Engineer: How does a nanobody hold a site where strand backbone needs hydrogen bonds, aromatic rings need cover and charged loops sit alongside? The target is a CarD-like/TRCF RNAP-interacting domain-containing protein from Clostridia.

Target: MFKKGEYILYGTVGVCQVEGISKPDFSNNDKVYYSLVPKFDQDTTIYIPVDSPKVKMREIMTRQEAEQFILALPSVEGKQYANDKERPQAYRQILESGDCTELASMIKEISEMEQNRRGKGKPLSIRERDGVKSARKLLFGELATALDICPEEIPDYITSQIGEA

Starting nanobody: QVQLQESGGGVVGPGGSLRLACAFSGRTVMITYSAWFRQTPGEERDFVAAIDWKSNSPSYGDFVEGRFTITRDNAKNTVNLQMNFLKPEDTADYYCAAARIVADDSIIIYWGQGTQVTVSS

The two are predicted to dock like this:
């Protein structure tokens, strides 16, 4: 059970703060809801039934966990796919899981692909660009919240800790 | 993403009328219903009116008592709140909202910036 004021990762939306637990006035049922506000989109409120959330929800990393995760980033390898047809479902699953190591692996794989194609004039596809953008939003948003810095500072922070972003 | 822009707020005497408008842009096809809420400082937002985008059926908070009418202009992607017979207790910030209902009764609400309505004697 999450408490008012806690930060959680909510599905592909990313980091949200729990604003409360209530029955919304506009609902037509007796369900009790979490009210969540995305940390980086304050013009949105999300109401989630407490009893049967379909979307994965978890507490974000602590500051110490985030610092250890960053120190471990050099050991995370970009996942390789034998068949390009596997990527769309794999990306969706990684994004829906919210697993930080899987998100980092996805970002590294797409970054390596971009570097390999830059000398050949082949840009990332829309799916690849959207995928890396989404993965960064989730991962850097959580790290930024845990470290109490802006998401835009995360690449420089990572470089300062391990020498690469 | 859905963006909402309110307009039409202002100052009016008791018994007067105002018409609020909310313009929607972005991915509006996802919207299930839209609504107006109001808020006075230090209080939670009060439900004023809603309109279902599929049926065009309106609903109202009890305090409205037939004085307000919510309508939707599908062609212009706008929702309007006609407020008549205004009372000093109607003074508040009025917020437009758009709601998307997803599987398992989860609700995503997009909020506007608000427009001030002041009813002064």
């Amino acid at each position: 059970m999450f408490k008012k004021g806690e930060y959680i990762l909510y599905g592909t939306v990313g980091v949200c703060q729990v604003e409360g637990i209530s029955k919304p006035d506009f609902s037509n049922n007796d369900k009790v809801y979490y009210s969540l506000v995305p940390k980086f989109d304050q013009d949105t409120t999300i109401y989630i039934p407490v009893d049967s959330p379909k979307v994965k929800m978890r507490e974000i990393m602590t500051r110490q966990e985030a610092e250890q995760f960053i120190l471990a980033l050099p050991s995370v390898e970009g996942k390789q796919y034998a068949n390009d047809k596997e990527r769309p479902q794999a990306y969706r699953q990684i994004l829906e899981s919210g697993d930080c190591t899987e998100l980092a692996s996805m970002i590294k794989e797409i970054s390596e692909m971009e570097q390999n194609r830059r000398g050949k004039g082949k840009p990332l596809s829309i799916r690849e660009r959207d995928g890396v953008k989404s993965a960064r939003k989730l991962l850097f948003g959580e790290l930024a919240t845990a470290l109490d810095i802006c998401p835009e500072e995360i690449p420089d922070y990572i470089t300062s800790q391990i020498g690469e972003a | 993403q859905v963006q909402l822009q309110e307009s039409g707020g202002g100052v009016v005497g008791p018994g007067g009328s105002l018409r609020l408008a909310c313009a929607f842009s972005g991915r509006t096809v996802m919207i299930t219903y839209s609504a107006w809420f109001r808020q006075t400082p230090g209080e939670e937002r009060d439900f004023v009116a809603a309109i279902d985008w599929k049926s065009n059926s309106p609903s109202y908070g009890d305090f409205v008592e037939g004085r307000f009418t919510i309508t939707r202009d599908n062609a212009k992607n706008t929702v309007n709140l006609q407020m008549n017979f205004l009372k000093p207790e109607d003074t508040a910030d009025y917020y437009c909202a758009a709601a998307r209902i997803v599987a398992d009764d989860s609700i995503i609400i997009y909020w506007g910036q608000g427009t001030q309505v002041t009813v002064s004697s």

Analyst: All structures and binding effects here are computed predictions, not measurements. Numbering is sequential along each chain, with no antibody scheme. The binder's CDR3 loop pairs with a target strand, backbone to backbone: I107 with target Y47, and I109 with target T45. Framework W111 continues the pairing to target D43, while framework F37 rests against target F26.

Engineer: Start with V102L/S106I in CDR3. V102 has no lasting contact, and S106 grazes target Y47, I48 and P49. Is this neutral for binding?

Analyst: No, it's predicted to be beneficial, and this becomes the working design. I106 settles against target I48, L102 still has no steady partner, and binder D104 gains a salt bridge to target K54. Hydrophobic packing at 106 is a plausible reason, though neither edit is isolated.

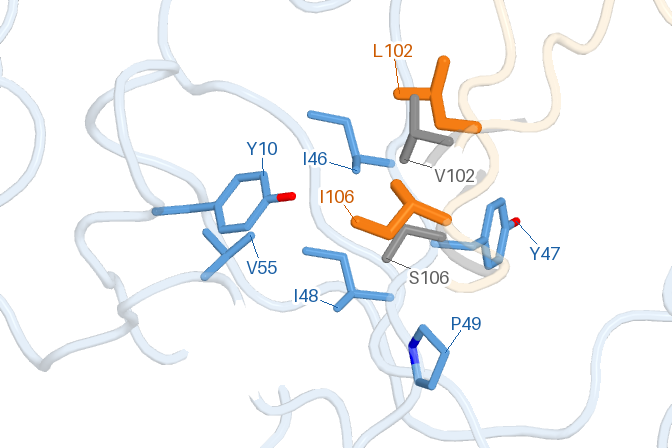
V102L/S106I near target I46, Y47, I48 and P49, with old side chains gray, new ones orange and target residues blue. Here and below, any dashes link polar atoms that lie close in one sampled model; the discussion ignores those that don't recur across predictions.

Engineer: I106 now lies against target I48. Which way does I106M move binding?

Analyst: Downward: predicted binding deteriorates, so isoleucine stays. Methionine reaches target I46 as well as I48, and binder I107 adds packing against target Y47. Those gains don't explain the decline; perhaps a flexible side chain costs more to hold still.

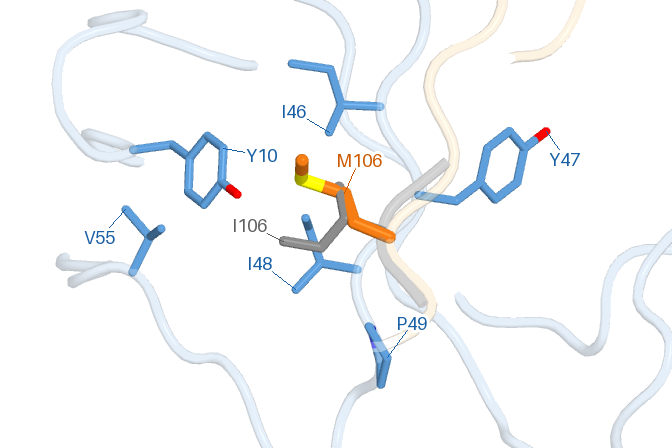
I106M beside target I46, Y47 and I48.

Engineer: In CDR3, D105 forms a salt bridge with target K31 and a backbone hydrogen bond to target Y33, while I106 meets target I48. Would D105A/I106V tighten or loosen the grip?

Analyst: Loosen it, by prediction. V106 still meets I48, but A105 loses both bonds and only brushes the target. The missing carboxylate may be responsible, though the smaller valine could contribute.

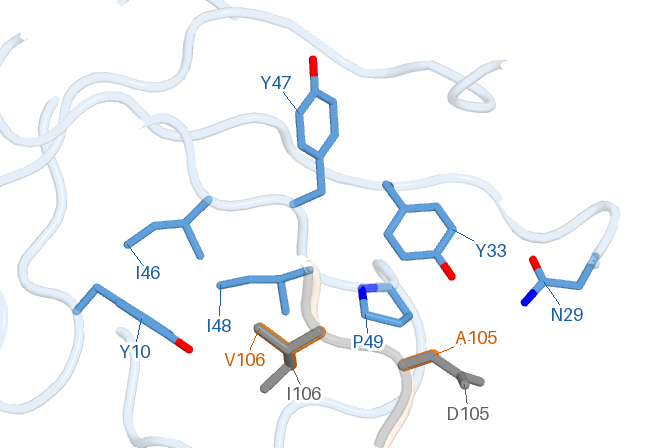
D105A/I106V near target Y33, I48 and P49.

Engineer: I109 in CDR3 touches target F26 and Y47 and pairs with the T45 backbone. Tell me plainly whether I109V helps or harms.

Analyst: It helps predicted binding and joins the working design. Valine keeps all those contacts, and binder I107 gains packing against target Y47. Removing one carbon may let the strands settle together while preserving the beta branching that strands favor.

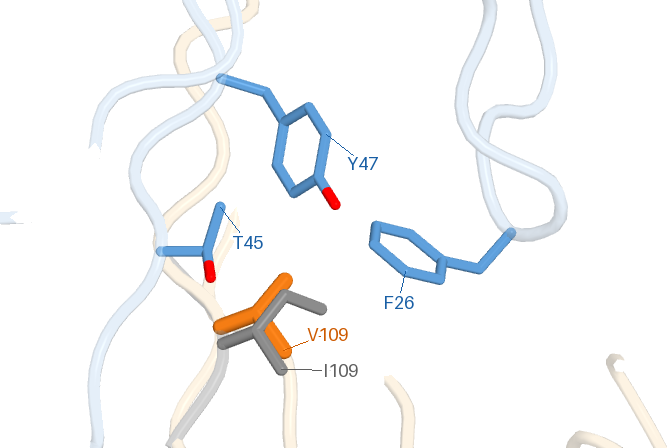
I109V among target F26, T45 and Y47.

Engineer: Could V109D, replacing that valine against target F26 and Y47, cost some grip?

Analyst: Yes, the modelled grip loosens greatly. The binder shifts, leaving D109 against target T44 without its backbone pairing. Some new contacts form, but binder F37 leaves target F26, and D105 loses target K31 and Y33. Burying a charge beside aromatic rings is probably too costly.

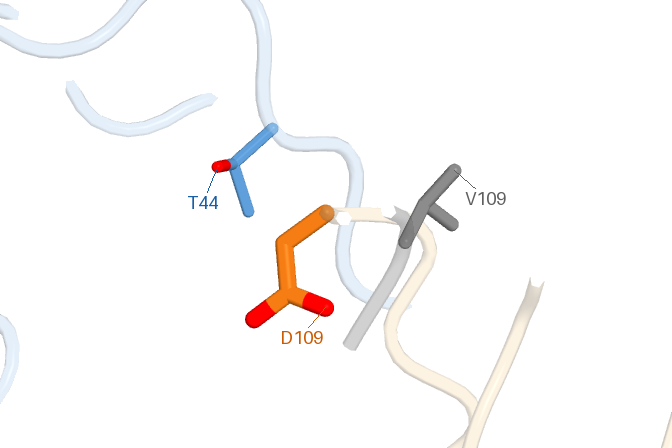
V109D near target T44, with the earlier binder overlaid on the mutant's pose.

Engineer: Back on the working design, binder Y33 in CDR1 skims target F26 and N28, and D104 in CDR3 leans on target K54. Is Y33D/D104G neutral?

Analyst: Yes, about neutral in the prediction, and the pair isn't kept. D33 lies against F26, while G104 only grazes target P49 and K54. Either these side chains matter little or their effects cancel.

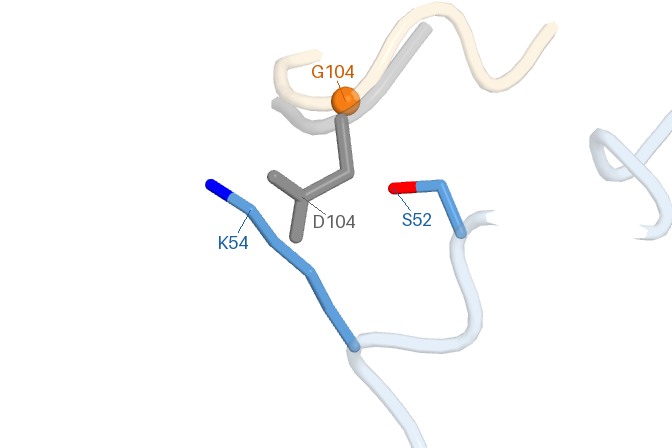
D104G near target S52 and K54.

Engineer: A99 in CDR3 contacts target F26, and D104 contacts target K54. For the A99L/D104G mutant, which direction does binding take?

Analyst: Upward: computed binding improves, and both edits enter the working design. L99 stays against F26, G104 just brushes target P49, and binder I107 loses its packing against target Y47. Leucine may cover the F26 ring more fully than alanine. D104G also appeared in the neutral pair, which points toward L99 without isolating it.

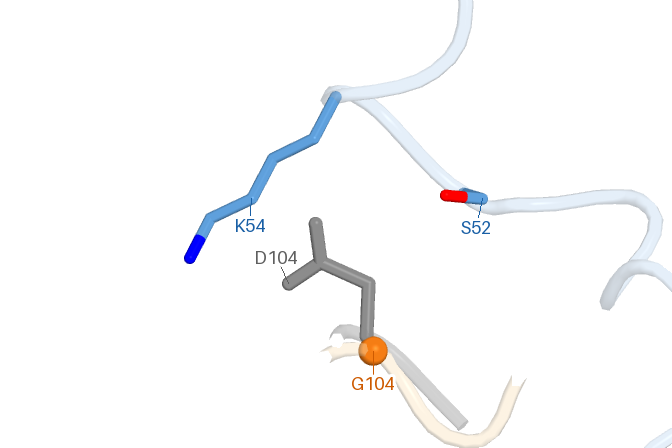
D104G beside target S52 and K54.

Engineer: Binder Y33 now hydrogen-bonds to target N28, while I108 in CDR3 lightly touches target T44 and T45. Would Y33D/I108T tighten or loosen the grip?

Analyst: Neither, likely: the prediction is about level, and the working design stands. D33 has no stable contact, and T108 only skims target T44, T45 and I46. The N28 bond therefore looks dispensable, and position 108 seems peripheral.

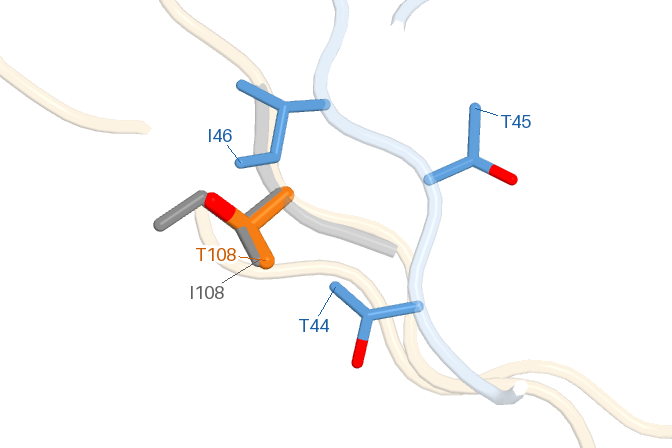
I108T alongside target T44, T45 and I46.

Engineer: D105 bonds to target K31 and Y33, while Y110 in CDR3 grazes target D43 and T44. Does D105E/Y110L help or harm?

Analyst: It harms predicted binding. E105 keeps the salt bridge and meets target P49, but loses the backbone bond. L110 contacts D43 as binder W111 loses packing there, and binder I106 and I107 lose target I48 and S27, respectively. The longer acid may displace its neighbors, though Y110L could share the blame.

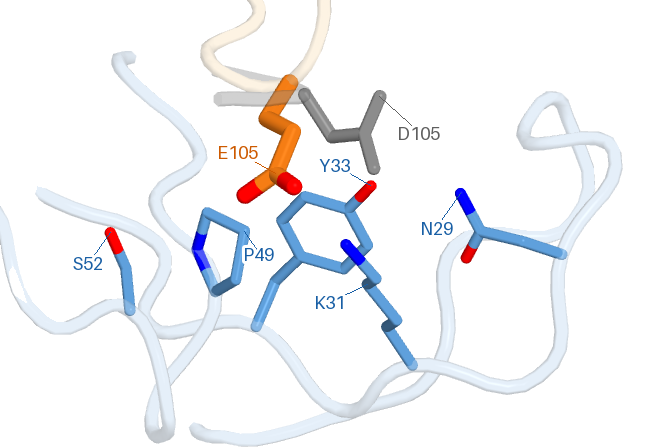
D105E near target K31, Y33 and P49.

Engineer: V109 sits against target F26 and Y47, paired with T45. Could V109L cost some grip?

Analyst: Yes, the predicted grip loosens. Leucine keeps the same partners, so the contacts don't explain it. Since valine also beats isoleucine, I infer a snug space suited to a compact hydrophobic side chain.

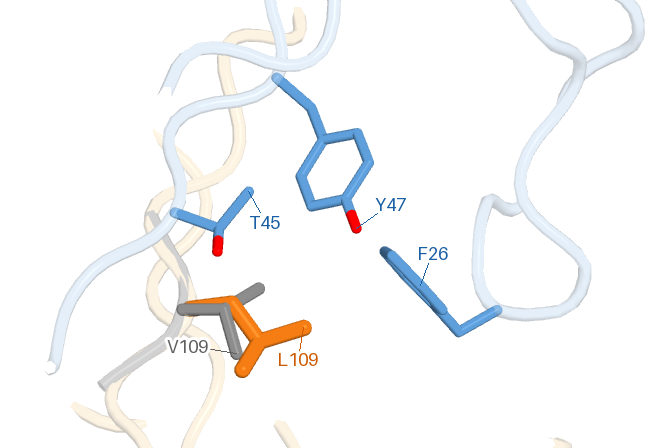
V109L among target F26, T45 and Y47.

Engineer: D105T/Y110W replaces the aspartate bonded to target K31 and Y33, and the tyrosine skimming target D43 and T44. Is that neutral?

Analyst: No, it's predicted to be strongly detrimental. T105 keeps the backbone bond but cannot form the salt bridge. W110 remains marginal, binder W111 loses packing against D43 and T44, and I107 gains some against target Y47. Lost charge pairing and added bulk beside W111 may both hurt.

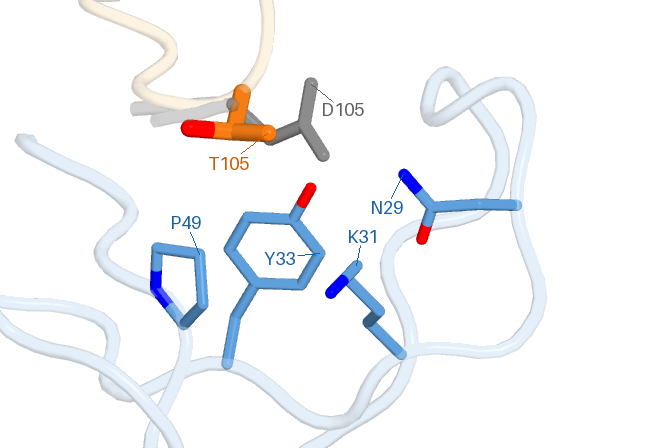
D105T near target K31, Y33 and P49.

Engineer: Binder Y33 bonds to target N28, and D105 to target K31 and Y33. Which way does binding go with Y33M/D105E?

Analyst: Downward in the prediction. M33 finds no steady partner. E105 again keeps the salt bridge without the backbone bond, and the contacts with target I48 and S27 again disappear. That repetition with a different companion edit suggests glutamate is too long here.

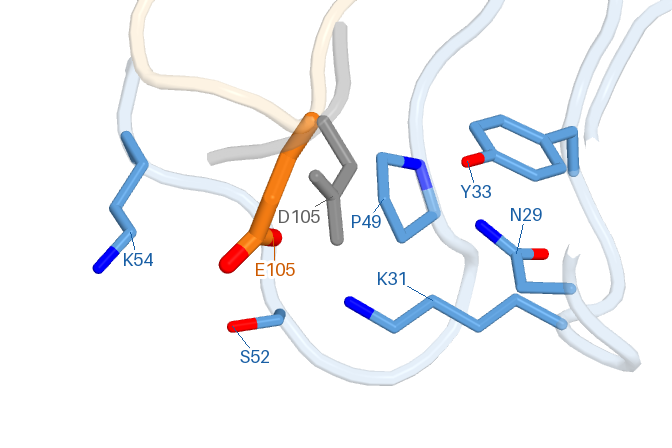
D105E beside target K31, Y33, P49 and K54.

Engineer: L99 covers target F26, and D105 holds target K31 and Y33. Would L99F/D105V tighten or loosen the grip?

Analyst: Loosen it sharply, as modelled. V105 retains the backbone bond and meets target P49, but the salt bridge goes. F99 still touches F26, while binder F37 loses that ring and W111 loses target T44. Crowding around F26 may compound the missing charge.

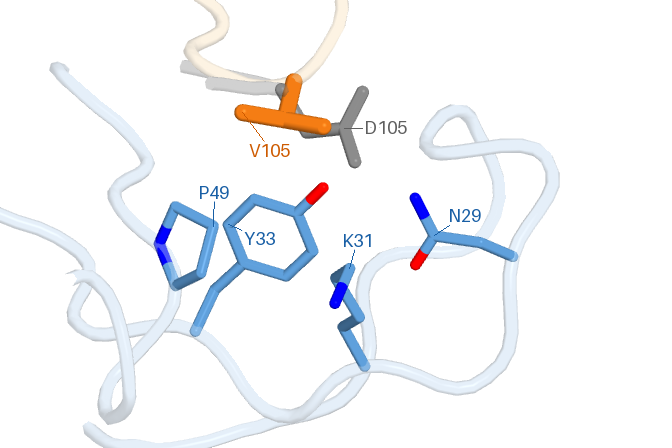
D105V near target K31, Y33 and P49.

Engineer: I107 in CDR3 nestles against target F26, S27 and Y33 and pairs with the Y47 backbone. Y110 only brushes target D43 and T44. Plainly, does I107T/Y110G help or harm?

Analyst: It harms predicted binding greatly. No reliable bound arrangement emerges, so I can't describe new contacts. Threonine may be too small and polar for that patch, and glycine may make the strand too flexible, but both are conjectures.

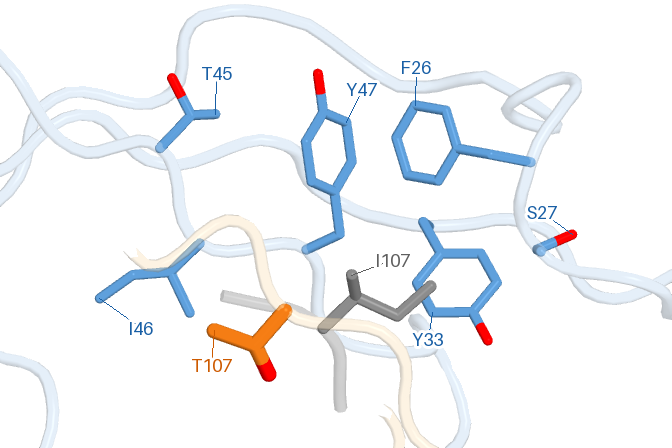
I107T overlaid on the working design's pose, near target F26, S27, Y33 and Y47.

Engineer: Binder Y33 bonds to target N28, and V109 engages target F26, Y47 and T45. Could Y33F/V109G cost some grip?

Analyst: Yes, the computed grip loosens. G109 keeps its backbone bond but loses both rings, and F33 trades N28 for F26. Binder I106 loses target I48, while I107 swaps packing against target S27 for Y47. Glycine probably leaves a gap, although its effect isn't isolated.

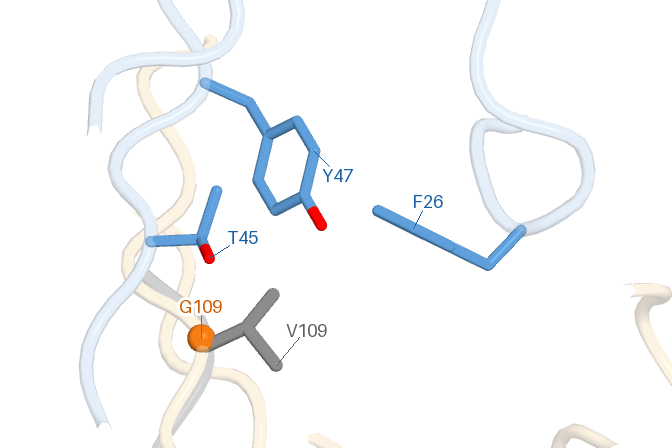
V109G among target F26, T45 and Y47.

Engineer: D105 bonds to target K31 and Y33, and I107 lies against target F26, S27 and Y33. Is D105E/I107N neutral?

Analyst: No, it's expected to be severely detrimental. E105 retains the salt bridge but drops the backbone bond. N107 keeps F26 and the pairing with target Y47, losing S27 and Y33, while binder F37 and V109 both lose F26. A polar amide may unsettle this hydrophobic cluster, adding to glutamate's apparent misfit.

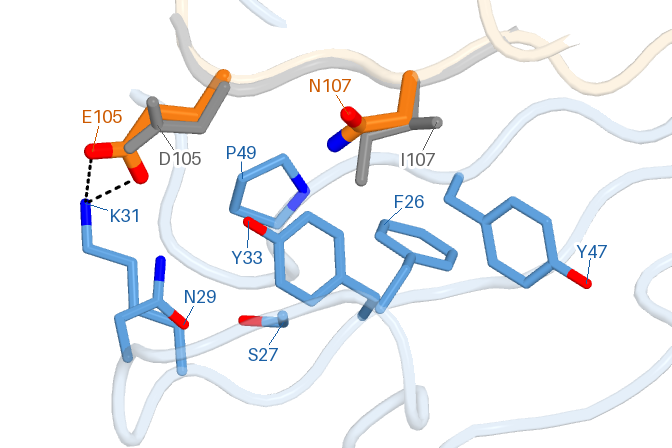
D105E/I107N near target F26, S27, K31, Y33 and Y47.

Engineer: Which design comes out best overall?

Analyst: The one carrying A99L/V102L/D104G/S106I/I109V, predicted to bind far better than the start, with a confidently modelled interface.

Its sequence: QVQLQESGGGVVGPGGSLRLACAFSGRTVMITYSAWFRQTPGEERDFVAAIDWKSNSPSYGDFVEGRFTITRDNAKNTVNLQMNFLKPEDTADYYCAALRILAGDIIIVYWGQGTQVTVSS

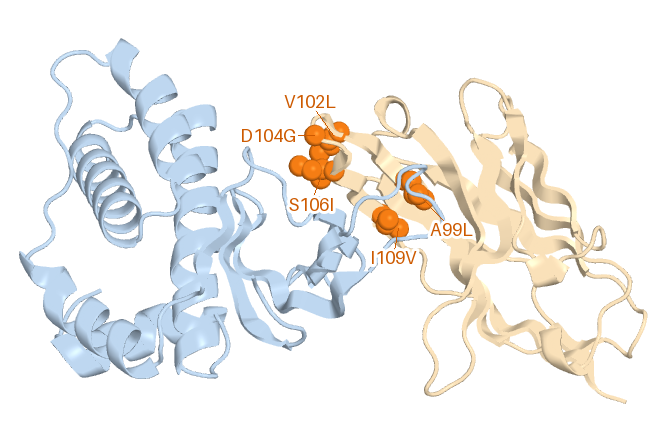
The whole final complex, with the target pale blue, the binder pale orange and side chains that differ from the start as orange spheres.

Engineer: What does this target want from a binder?

Analyst: The predictions favor backbone pairing from binder 107, 109 and 111 to target Y47, T45 and D43, with hydrophobic cover of target F26 by F37, L99, I107 and V109. Fit counts for more than bulk: valine beats isoleucine and leucine at 109, and isoleucine beats methionine at 106, against target I48.

Polar contacts flank that core. At one end, binder W111 and Q113 hydrogen-bond to target D43. At the other, aspartate is the only residue tried at 105 that holds both target K31 and Y33, though every replacement comes with a second edit. Binder positions 33, 104 and 108 appear more tolerant. The predictions argue against aspartate at 109 and, less directly, against glycine at 109 or 110, polar side chains at 107, and lengthening or neutralizing the acid at 105.